The target is a rhodanese domain-containing protein from Campylobacterota. Its binding site spans helices and loops, where hydrophobic and aromatic side chains lie among charged ones.

Target sequence: MKKTILALLLLGTSLFADLKQAWATPEFMEKNPNINIIDIRTPGEWRETGIVKDSVPIMFFNEQGRYDIPQFIAALDKVVKKGEVFALICRTGSRTGEVSRFLAKDLGYNVIDLKGGIMNMMHMGYKPVKYLK

The starting design was an 87-residue minibinder with three helices: MDALDELIEAFRELQRELPGNVEVENGEKEVKLLREYRREMKENGPTEELEEEFAKHKRALQAFVRRLAARYRERERRDRRQGRPPR

Here is the predicted structure of the unmutated complex.
Amino acid sequence: MKKTILALLLLGTSLFADLKQAWATPEFMEKNPNINIIDIRTPGEWRETGIVKDSVPIMFFNEQGRYDIPQFIAALDKVVKKGEVFALICRTGSRTGEVSRFLAKDLGYNVIDLKGGIMNMMHMGYKPVKYLK
Amino acid sequence: MDALDELIEAFRELQRELPGNVEVENGEKEVKLLREYRREMKENGPTEELEEEFAKHKRALQAFVRRLAARYRERERRDRRQGRPPR
């Protein structure tokens, strides 16, 4: 590899924004009634379980595990404003753990990773709303 | 050569060494988008929104380059350990 690549490695500092973690619980939703929650699961998953009320479905990983960062960012920015604290939810928290770190550490978003995902919500008795699209 | 051109060159070198992954695919999309934003700002003048979008996507490309470079460095370290005779 050439000197250019080595130089970029030596300059590789990331911007840090506020990355927080919280359990995905009905209590969290009650305490944060106006937070934008982005559901990054697949459309099939939204149809199967429903979604958290008022959450915004924006797929990150498709069924083949692939993603499109420019497309995801464009969709996300239509929902969240510059500097706005928002939350990510997926099925179990695995996908949002990875995605929230990227969004916060590399792109400067203020994001809450909802651990345990919608599965934790449902285990606690939450009833998702139907996704009809 | 400006900073964006240097970043793109670094990405292209890594792309040649590490073909065929989703980070390379995303890097190509980011390169295309960043060139479009630079052209738009040059032709019609910058706006705060365009500059912010440019900076955000430049950071995305930097992140992909860092990940790809890390993979390259790990292979280089492994190769040196395996090929270096003991003294």
């Amino acid at each position: 590899m050439k000197k250019t690549i080595l130089a970029l490695l030596l300059l590789g500092t990331s911007l840090f924004a506020d990355l927080k973690q919280a359990w995905a619980t009905p209590e969290f939703m009650e305490k944060n009634p106006n937070i934008n929650i982005i559901d990054i699961r697949t459309p099939g998953e939204w149809r199967e379980t429903g979604i958290v009320k008022d959450s915004v479905p924006i797929m990150f990983f498709n069924e083949q595990g692939r993603y499109d960062i420019p497309q995801f960012i464009a969709a996300l920015d239509k929902v969240v404003k510059k500097g706005e604290v928002f939350a990510l939810i997926c099925r179990t928290g695995s996908r949002t753990g990875e995605v929230s770190r990227f969004l916060a550490k590399d792109l400067g978003y203020n994001v809450i990773d909802l651990k345990g995902g919608i599965m934790n919500m449902m285990h606690m008795g939450y009833k998702p709303v139907k996704y009809l699209k | 050569m400006d900073a964006l051109d240097e970043l793109i060159e670094a990405f292209r070198e890594l792309q040649r060494e590490l073909p065929g992954n989703v980070e390379v695919e995303n890097g190509e999309k980011e390169v295309k988008l960043l060139r479009e934003y630079r052209r738009e700002m040059k032709e019609n003048g910058p706006t705060e929104e365009l500059e912010e979008e440019f900076a955000k996507h430049k950071r995305a490309l930097q992140a992909f380059v860092r990940r790809l470079a890390a993979r390259y460095r790990e292979r280089e370290r492994r190769d040196r350990r395996q090929g270096r005779p003991p003294r």

All structures and binding effects described here were computed, and none was measured.

In the starting model, binder helix 1 lay against the target's N-terminal segment, and helix 2 ran along target R66 to P70. Helix 3 reached target I73, D77, K82 and the stretch from F102 to Y109. Each trial mutated the best design so far, called the baseline, and was compared with it.

## Trial 1: L7→F, A10→K, E52→H, Y72→A

On binder helix 1, A10 rested against target L8, which L7 only grazed. On helix 3, E52 formed a salt bridge with target K82, and Y72 touched target M1. Together the four mutations made predicted binding far weaker. The variant could not be placed reliably on the target, so the loss could not be traced to any one change.

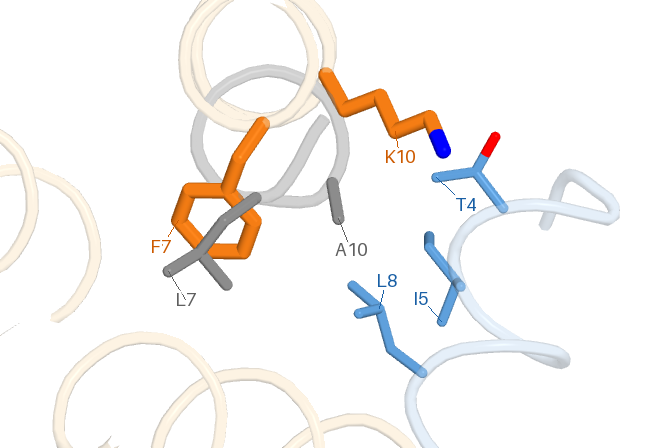
A10→K and L7→F are laid onto the baseline pose near target T4, I5 and L8, with old side chains gray, new ones orange and target residues blue. Only one of the repeated predictions is pictured each time, with dashes for its possible hydrogen bonds; the text counts only contacts that most of the models share.

## Trial 2: E30→V

Binder E30, on helix 2, lay against target P70. With valine there, predicted binding was weaker. V30 still met P70, and binder K56 gained contact with target I73, so the contacts did not explain the decline.

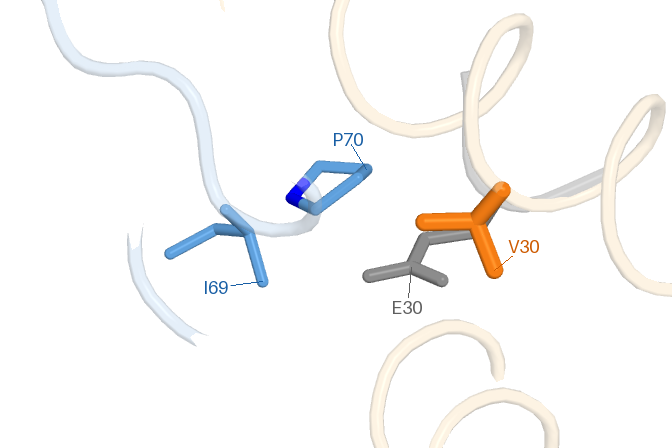
E30→V is shown beside target I69 and P70.

## Trial 3: K29→R, H57→Y, Y72→E

Binder K29, on helix 2, paired with target D68 and touched P70. On helix 3, H57 sat against target P70 and I73, and Y72 against M1. Predicted binding became much weaker, and no dependable pose emerged. Tyrosine may have been too large for the space at position 57, but that mutation was not tested alone.

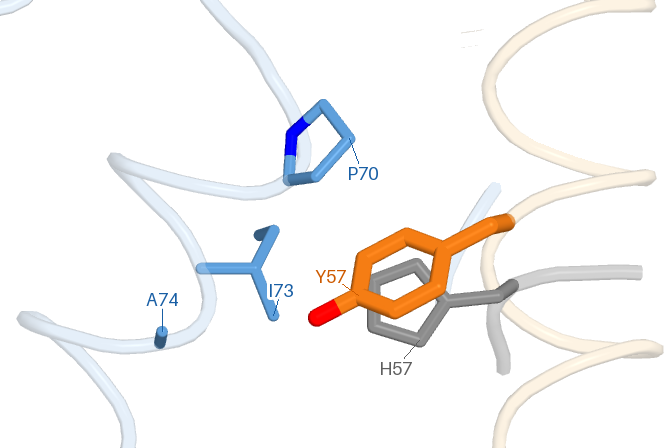
H57→Y is shown with target P70, I73 and A74.

## Trial 4: V22→P, H57→W, Y72→L, R73→E

Binder V22, on helix 2, contacted target Y67. Along helix 3, H57 met target P70 and I73, Y72 met M1, and R73 brushed L9. The result was far weaker predicted binding, with an uncertain placement. Proline can disturb a helix, tryptophan adds bulk, and glutamate reverses arginine's charge, so several causes were plausible.

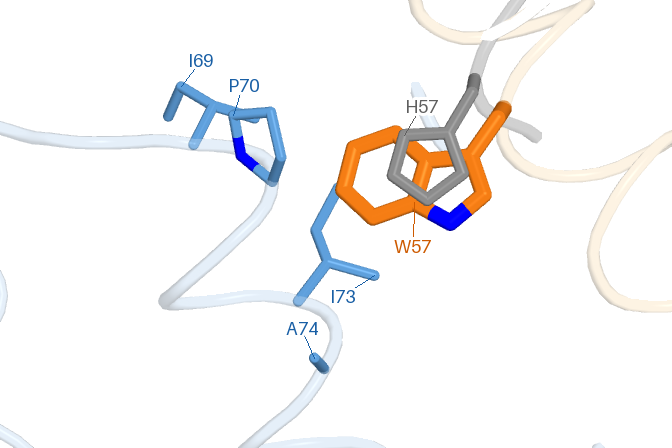
H57→W is overlaid on the baseline pose beside target I69, P70, I73 and A74.

## Trial 5: R73→E

This trial isolated the charge reversal at binder R73, which had only a glancing contact with target L9. Predicted binding was again far weaker, and the model gave no reliable complex. So small a contact did not explain the loss, though altered electrostatics might have. The mutation was enough to produce a drop like that in trial 4, which did not show that the other changes there were harmless.

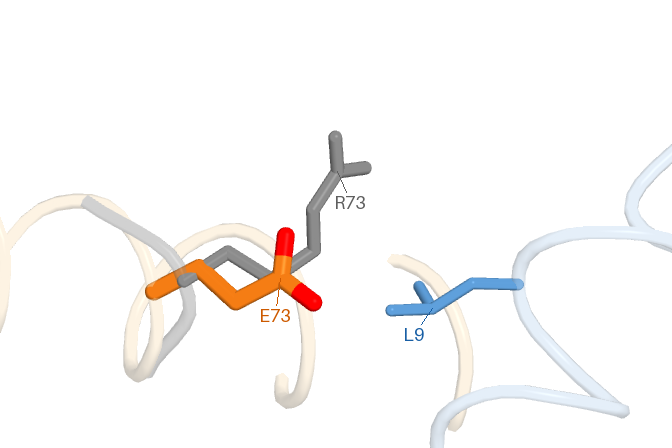
R73→E is laid onto the baseline pose near target L9.

## Trial 6: R66→I

Binder R66, on helix 3, formed a salt bridge with target D106. Isoleucine left predicted binding much weaker and the pose unresolved. A short, nonpolar side chain cannot pair with a carboxylate, so losing the bridge was a likely cause.

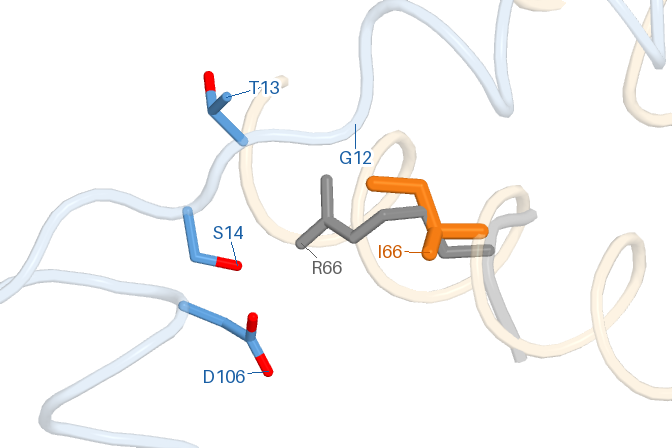
Binder R66→I is overlaid on the baseline pose with target G12, T13, S14 and D106.

## Trial 7: A10→Y, E53→D, Y72→F

Binder A10, on helix 1, touched target L8. On helix 3, E53 sat near the similarly charged target D77, and Y72 contacted M1. This combination gave stronger predicted binding and became the baseline.

The binder shifted, and Y10 lay against target L6 and L10. Binder D53 remained near target D77, while F72 had no persistent contact. The larger ring at position 10 plausibly covered more hydrophobic surface, although its contribution was not isolated.

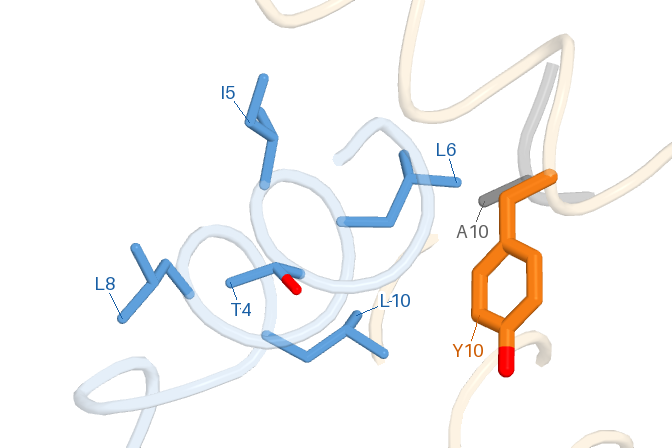
A10→Y is shown among target T4, I5, L6, L8 and L10.

## Trial 8: E30→V, D53→E, F64→L, F72→Y

Binder E30 touched target P70, and F64, on helix 3, rested on target Y67 and I69. The other mutations restored the starting residues at position 53, near target D77, and position 72, which lacked a lasting contact. Predicted binding was stronger, and all four were carried forward.

The new side chains kept their predecessors' partners, but the pose moved. The backbone of binder G20 gained a hydrogen bond to target R66, binder E23 gained one to target Y67, and binder R59 settled against target D106. Binder K29 lost its packing with target D68 and P70, as did binder H57 with P70. Since E30→V alone had been unfavorable, either its effect depended on context or the other changes outweighed it.

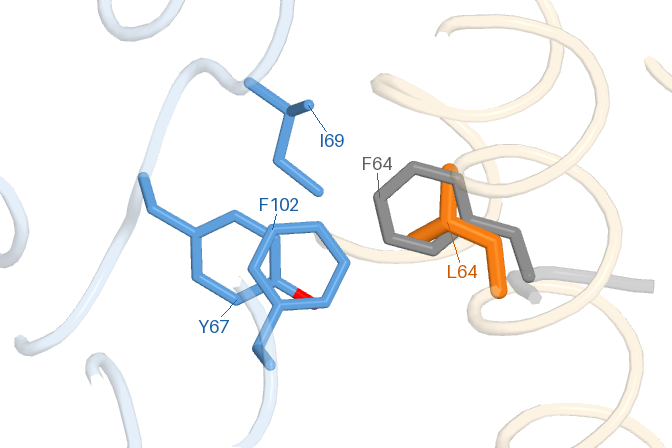
F64→L is shown with target Y67, I69 and F102.

## Trial 9: V30→R, E48→D, E52→W, A60→L

Binder V30 lay against target P70. On helix 3, E48 and E52 paired with target K82, while A60 lightly touched I69, F102 and L107. Far weaker predicted binding followed, without a trustworthy pose. Leucine may have crowded the space around position 60, or the pairing with K82 may have suffered, but the effects could not be separated.

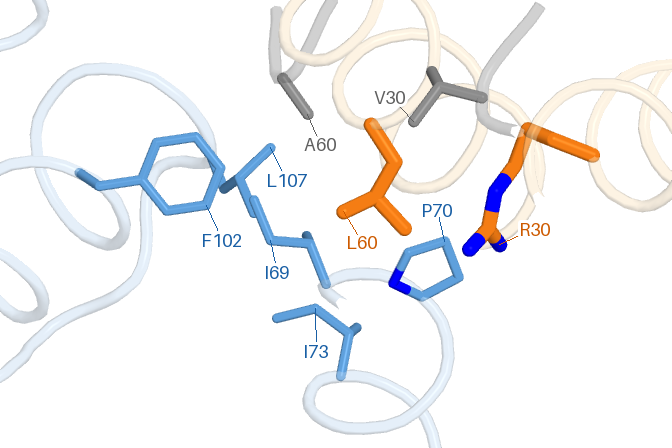
A60→L and V30→R are shown with target I69, P70, I73, F102 and L107.

## Trial 10: E23→R, E52→H, V65→L

Binder E23, on helix 2, hydrogen-bonded to target Y67. On helix 3, E52 bridged to target K82 and V65 touched L9. Predicted binding came out weaker.

In a shifted pose, R23 only skimmed Y67, H52 touched K82 without a salt bridge, and L65 had no stable partner. Binder E48 also lost its bridge to K82, and G20 its hydrogen bond to target R66. These polar losses probably outweighed the return of binder K29's packing and of binder R59's hydrogen bond to the target L107 backbone.

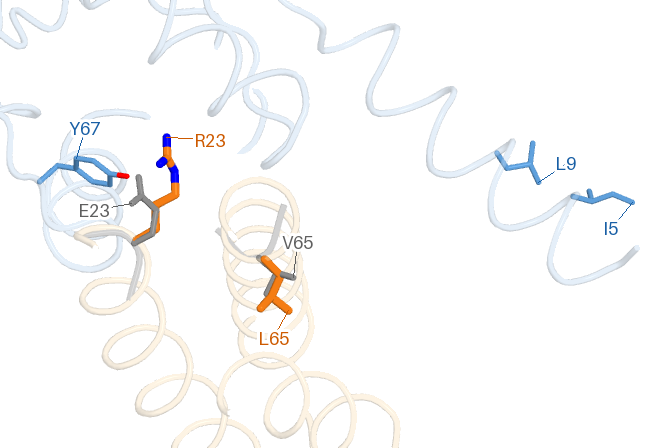
V65→L and E23→R are shown with target I5, L9 and Y67.

## Trial 11: V22→N, N26→I, E52→Q, Q62→V

On binder helix 2, V22 contacted target R66 and Y67, and N26 hydrogen-bonded to the backbone of Y67 and I69. On helix 3, E52 paired with target K82, and Q62 grazed L9, L11 and G12. The variant's predicted binding was far weaker, and its position was unclear. Isoleucine cannot make side-chain hydrogen bonds and glutamine lacks glutamate's charge, so either could have contributed.

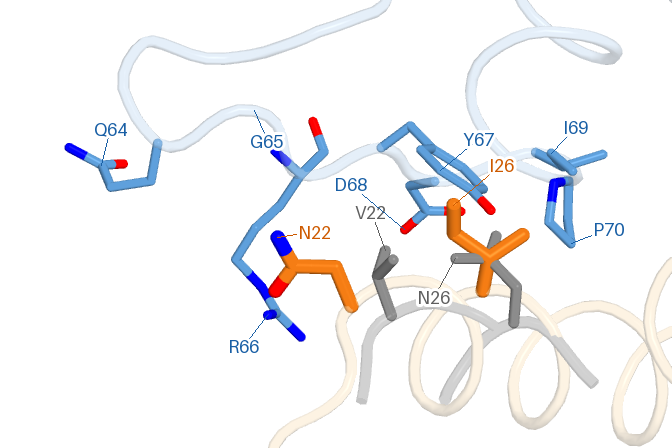
N26→I and V22→N are laid onto the baseline pose along target Q64 to P70.

## Trial 12: E48→W

Binder E48, near the start of helix 3, formed a salt bridge with target K82. Replacing it with tryptophan made predicted binding much weaker, with no credible pose to inspect. The missing negative charge was a likely reason, though the bulky ring could also have interfered.

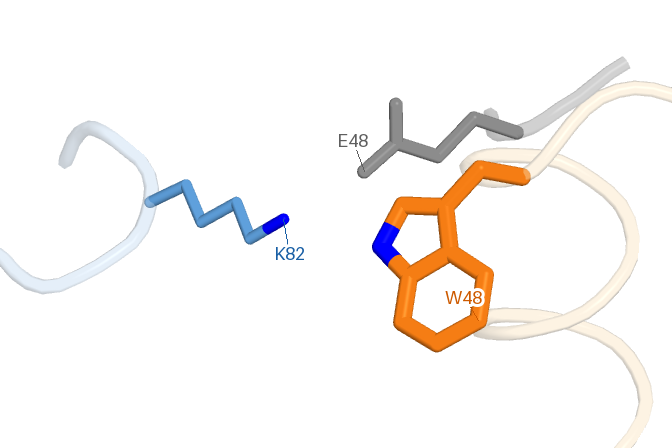
E48→W is overlaid on the baseline pose beside target K82.

## Trial 13: E52→K, K56→H, V65→D

All three positions lay on binder helix 3. E52 paired with target K82, and V65 touched L9. Binder K56 bridged to target D77, hydrogen-bonded to Y109, and lay along I73, L107 and Y109. Predicted binding was far weaker, and the model settled on no clear arrangement. Possible causes included K52 repelling K82, histidine lacking lysine's reach and reliable charge, and aspartate facing a hydrophobic leucine.

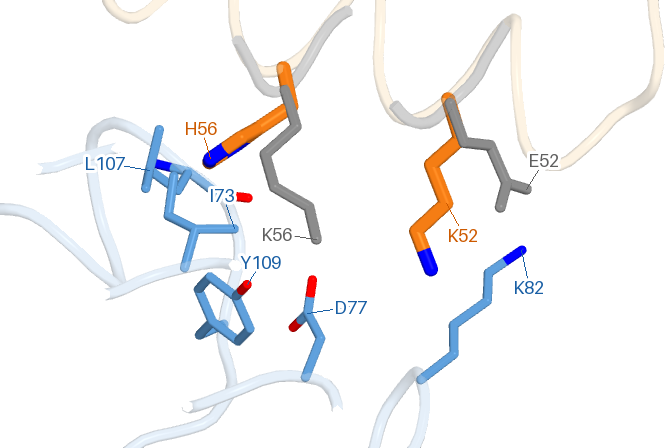
K56→H and E52→K are laid onto the baseline pose with target I73, D77, K82, L107 and Y109.

## Trial 14: R59→W

Binder R59, on helix 3, lay against target L15 and D106 and hydrogen-bonded to the D106 backbone. Tryptophan gave weaker predicted binding. W59 contacted target L107 instead. Binder G20 and E23 lost their hydrogen bonds and H57 lost contact with target I73, although K29 regained packing against target D68. The rigid ring apparently could not replace a flexible, positive hydrogen-bond donor beside the acidic D106.

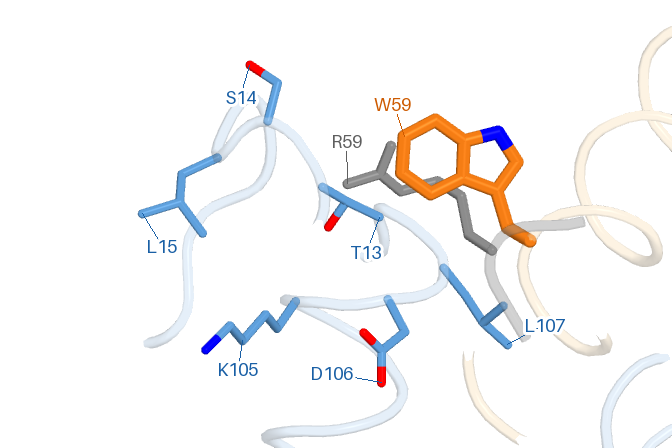
R59→W is shown with target T13 to L15 and K105 to L107.

## Trial 15: E13→D, L33→M, L61→Q

Binder E13, on helix 1, and L61, on helix 3, had no consistent target contact, while L33, on helix 2, just reached target P70. Predicted binding turned out far weaker, with no well-defined pose. Direct contacts offered little explanation. One possibility was that polar glutamine at position 61 disturbed packing between the binder's own helices.

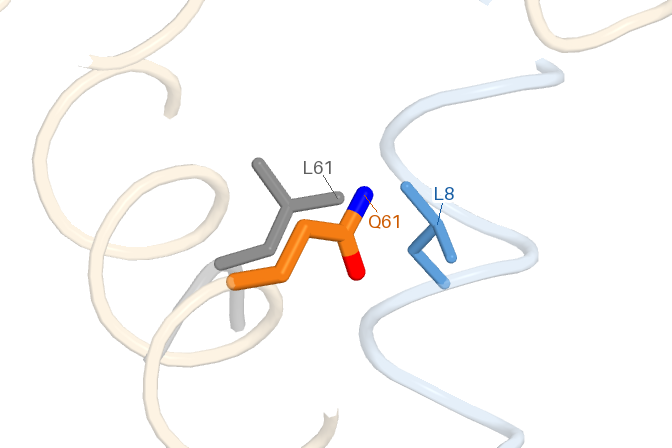
L61→Q is overlaid on the baseline pose near target L8.

## Trial 16: N21→T

Binder N21, in the loop before helix 2, made only marginal contact with target R66. With threonine, predicted binding was stronger, and this variant became the baseline. T21 still scarcely touched R66. Binder K29 regained packing against target D68, while G20 and E23 lost their hydrogen bonds to the target. These contacts did not account for the gain, which might have reflected a change in the loop's preferred shape.

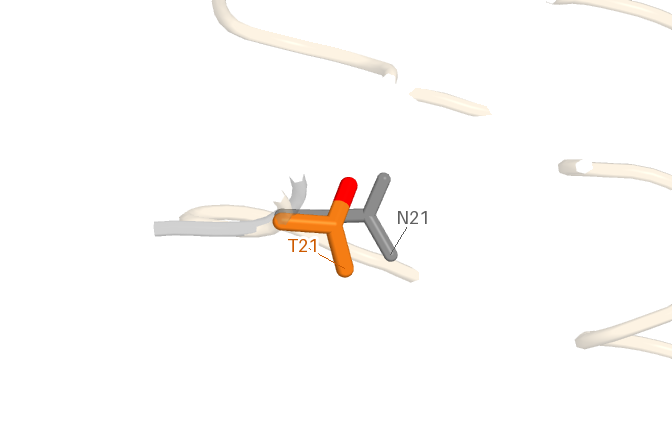
N21→T is shown with no target residue close enough to be drawn.

## Trial 17: N26→W

Binder N26, on helix 2, nestled against target Y67 and I69 and hydrogen-bonded to their backbone. The mutation led to far weaker predicted binding and no reliable placement. Asparagine's compact amide can both donate and accept hydrogen bonds, which suits an exposed backbone. Neither tryptophan nor the isoleucine of trial 11 could do both, a plausible factor in each loss.

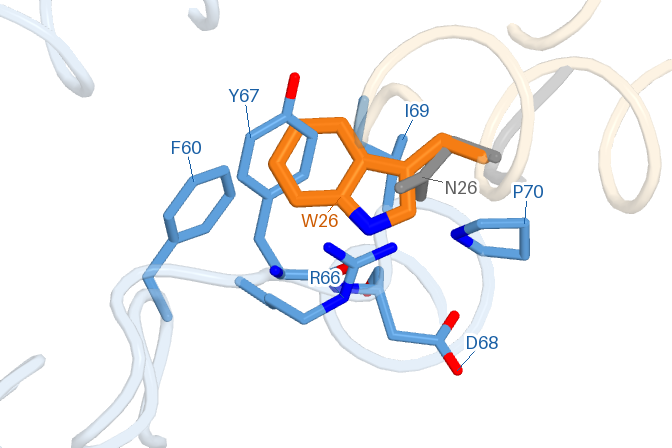
N26→W is laid onto the baseline pose with target F60 and R66 to P70.

## What the target wants from a binder

The best design came from trial 16. It differed from the start by A10→Y, N21→T, E30→V and F64→L, and its predicted binding was far stronger, with a confidently modelled interface.

Final sequence: MDALDELIEYFRELQRELPGTVEVENGEKVVKLLREYRREMKENGPTEELEEEFAKHKRALQALVRRLAARYRERERRDRRQGRPPR

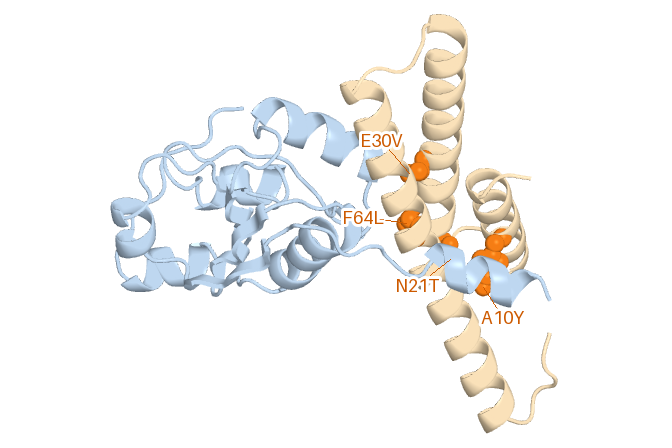
The final complex is shown with the target pale blue, the binder pale orange and the side chains that differ from the start as orange spheres.

On binder helix 2, the predictions favored a small amide at position 26 to bond with the backbone of target Y67 and I69. Around it, binder V22, V30 and L33 supplied nonpolar packing, while E25 and K29 paired with target R66 and D68, respectively.

On helix 3, they favored complementary charges: glutamates at 48 and 52 facing target K82, lysine at 56 reaching D77 and Y109, and arginines at 59 and 66 beside D106. In the final model, binder R67 also paired with target E98, and the modestly sized H57, A63 and L64 covered target I73, F102 and I69. Threonine was preferred at loop position 21. Tyrosine at 10 and leucine at 64 had less direct support, since each arrived with other mutations.

The predictions argued most clearly against tryptophan at binder positions 26, 48 and 59, isoleucine at 66, and glutamate at 73. Extra bulk at 57 or 60 was suspect only from combined mutations. Overall, they favored keeping the backbone hydrogen bonds of N26 and the matched charges of helix 3 over trading them for hydrophobic surface.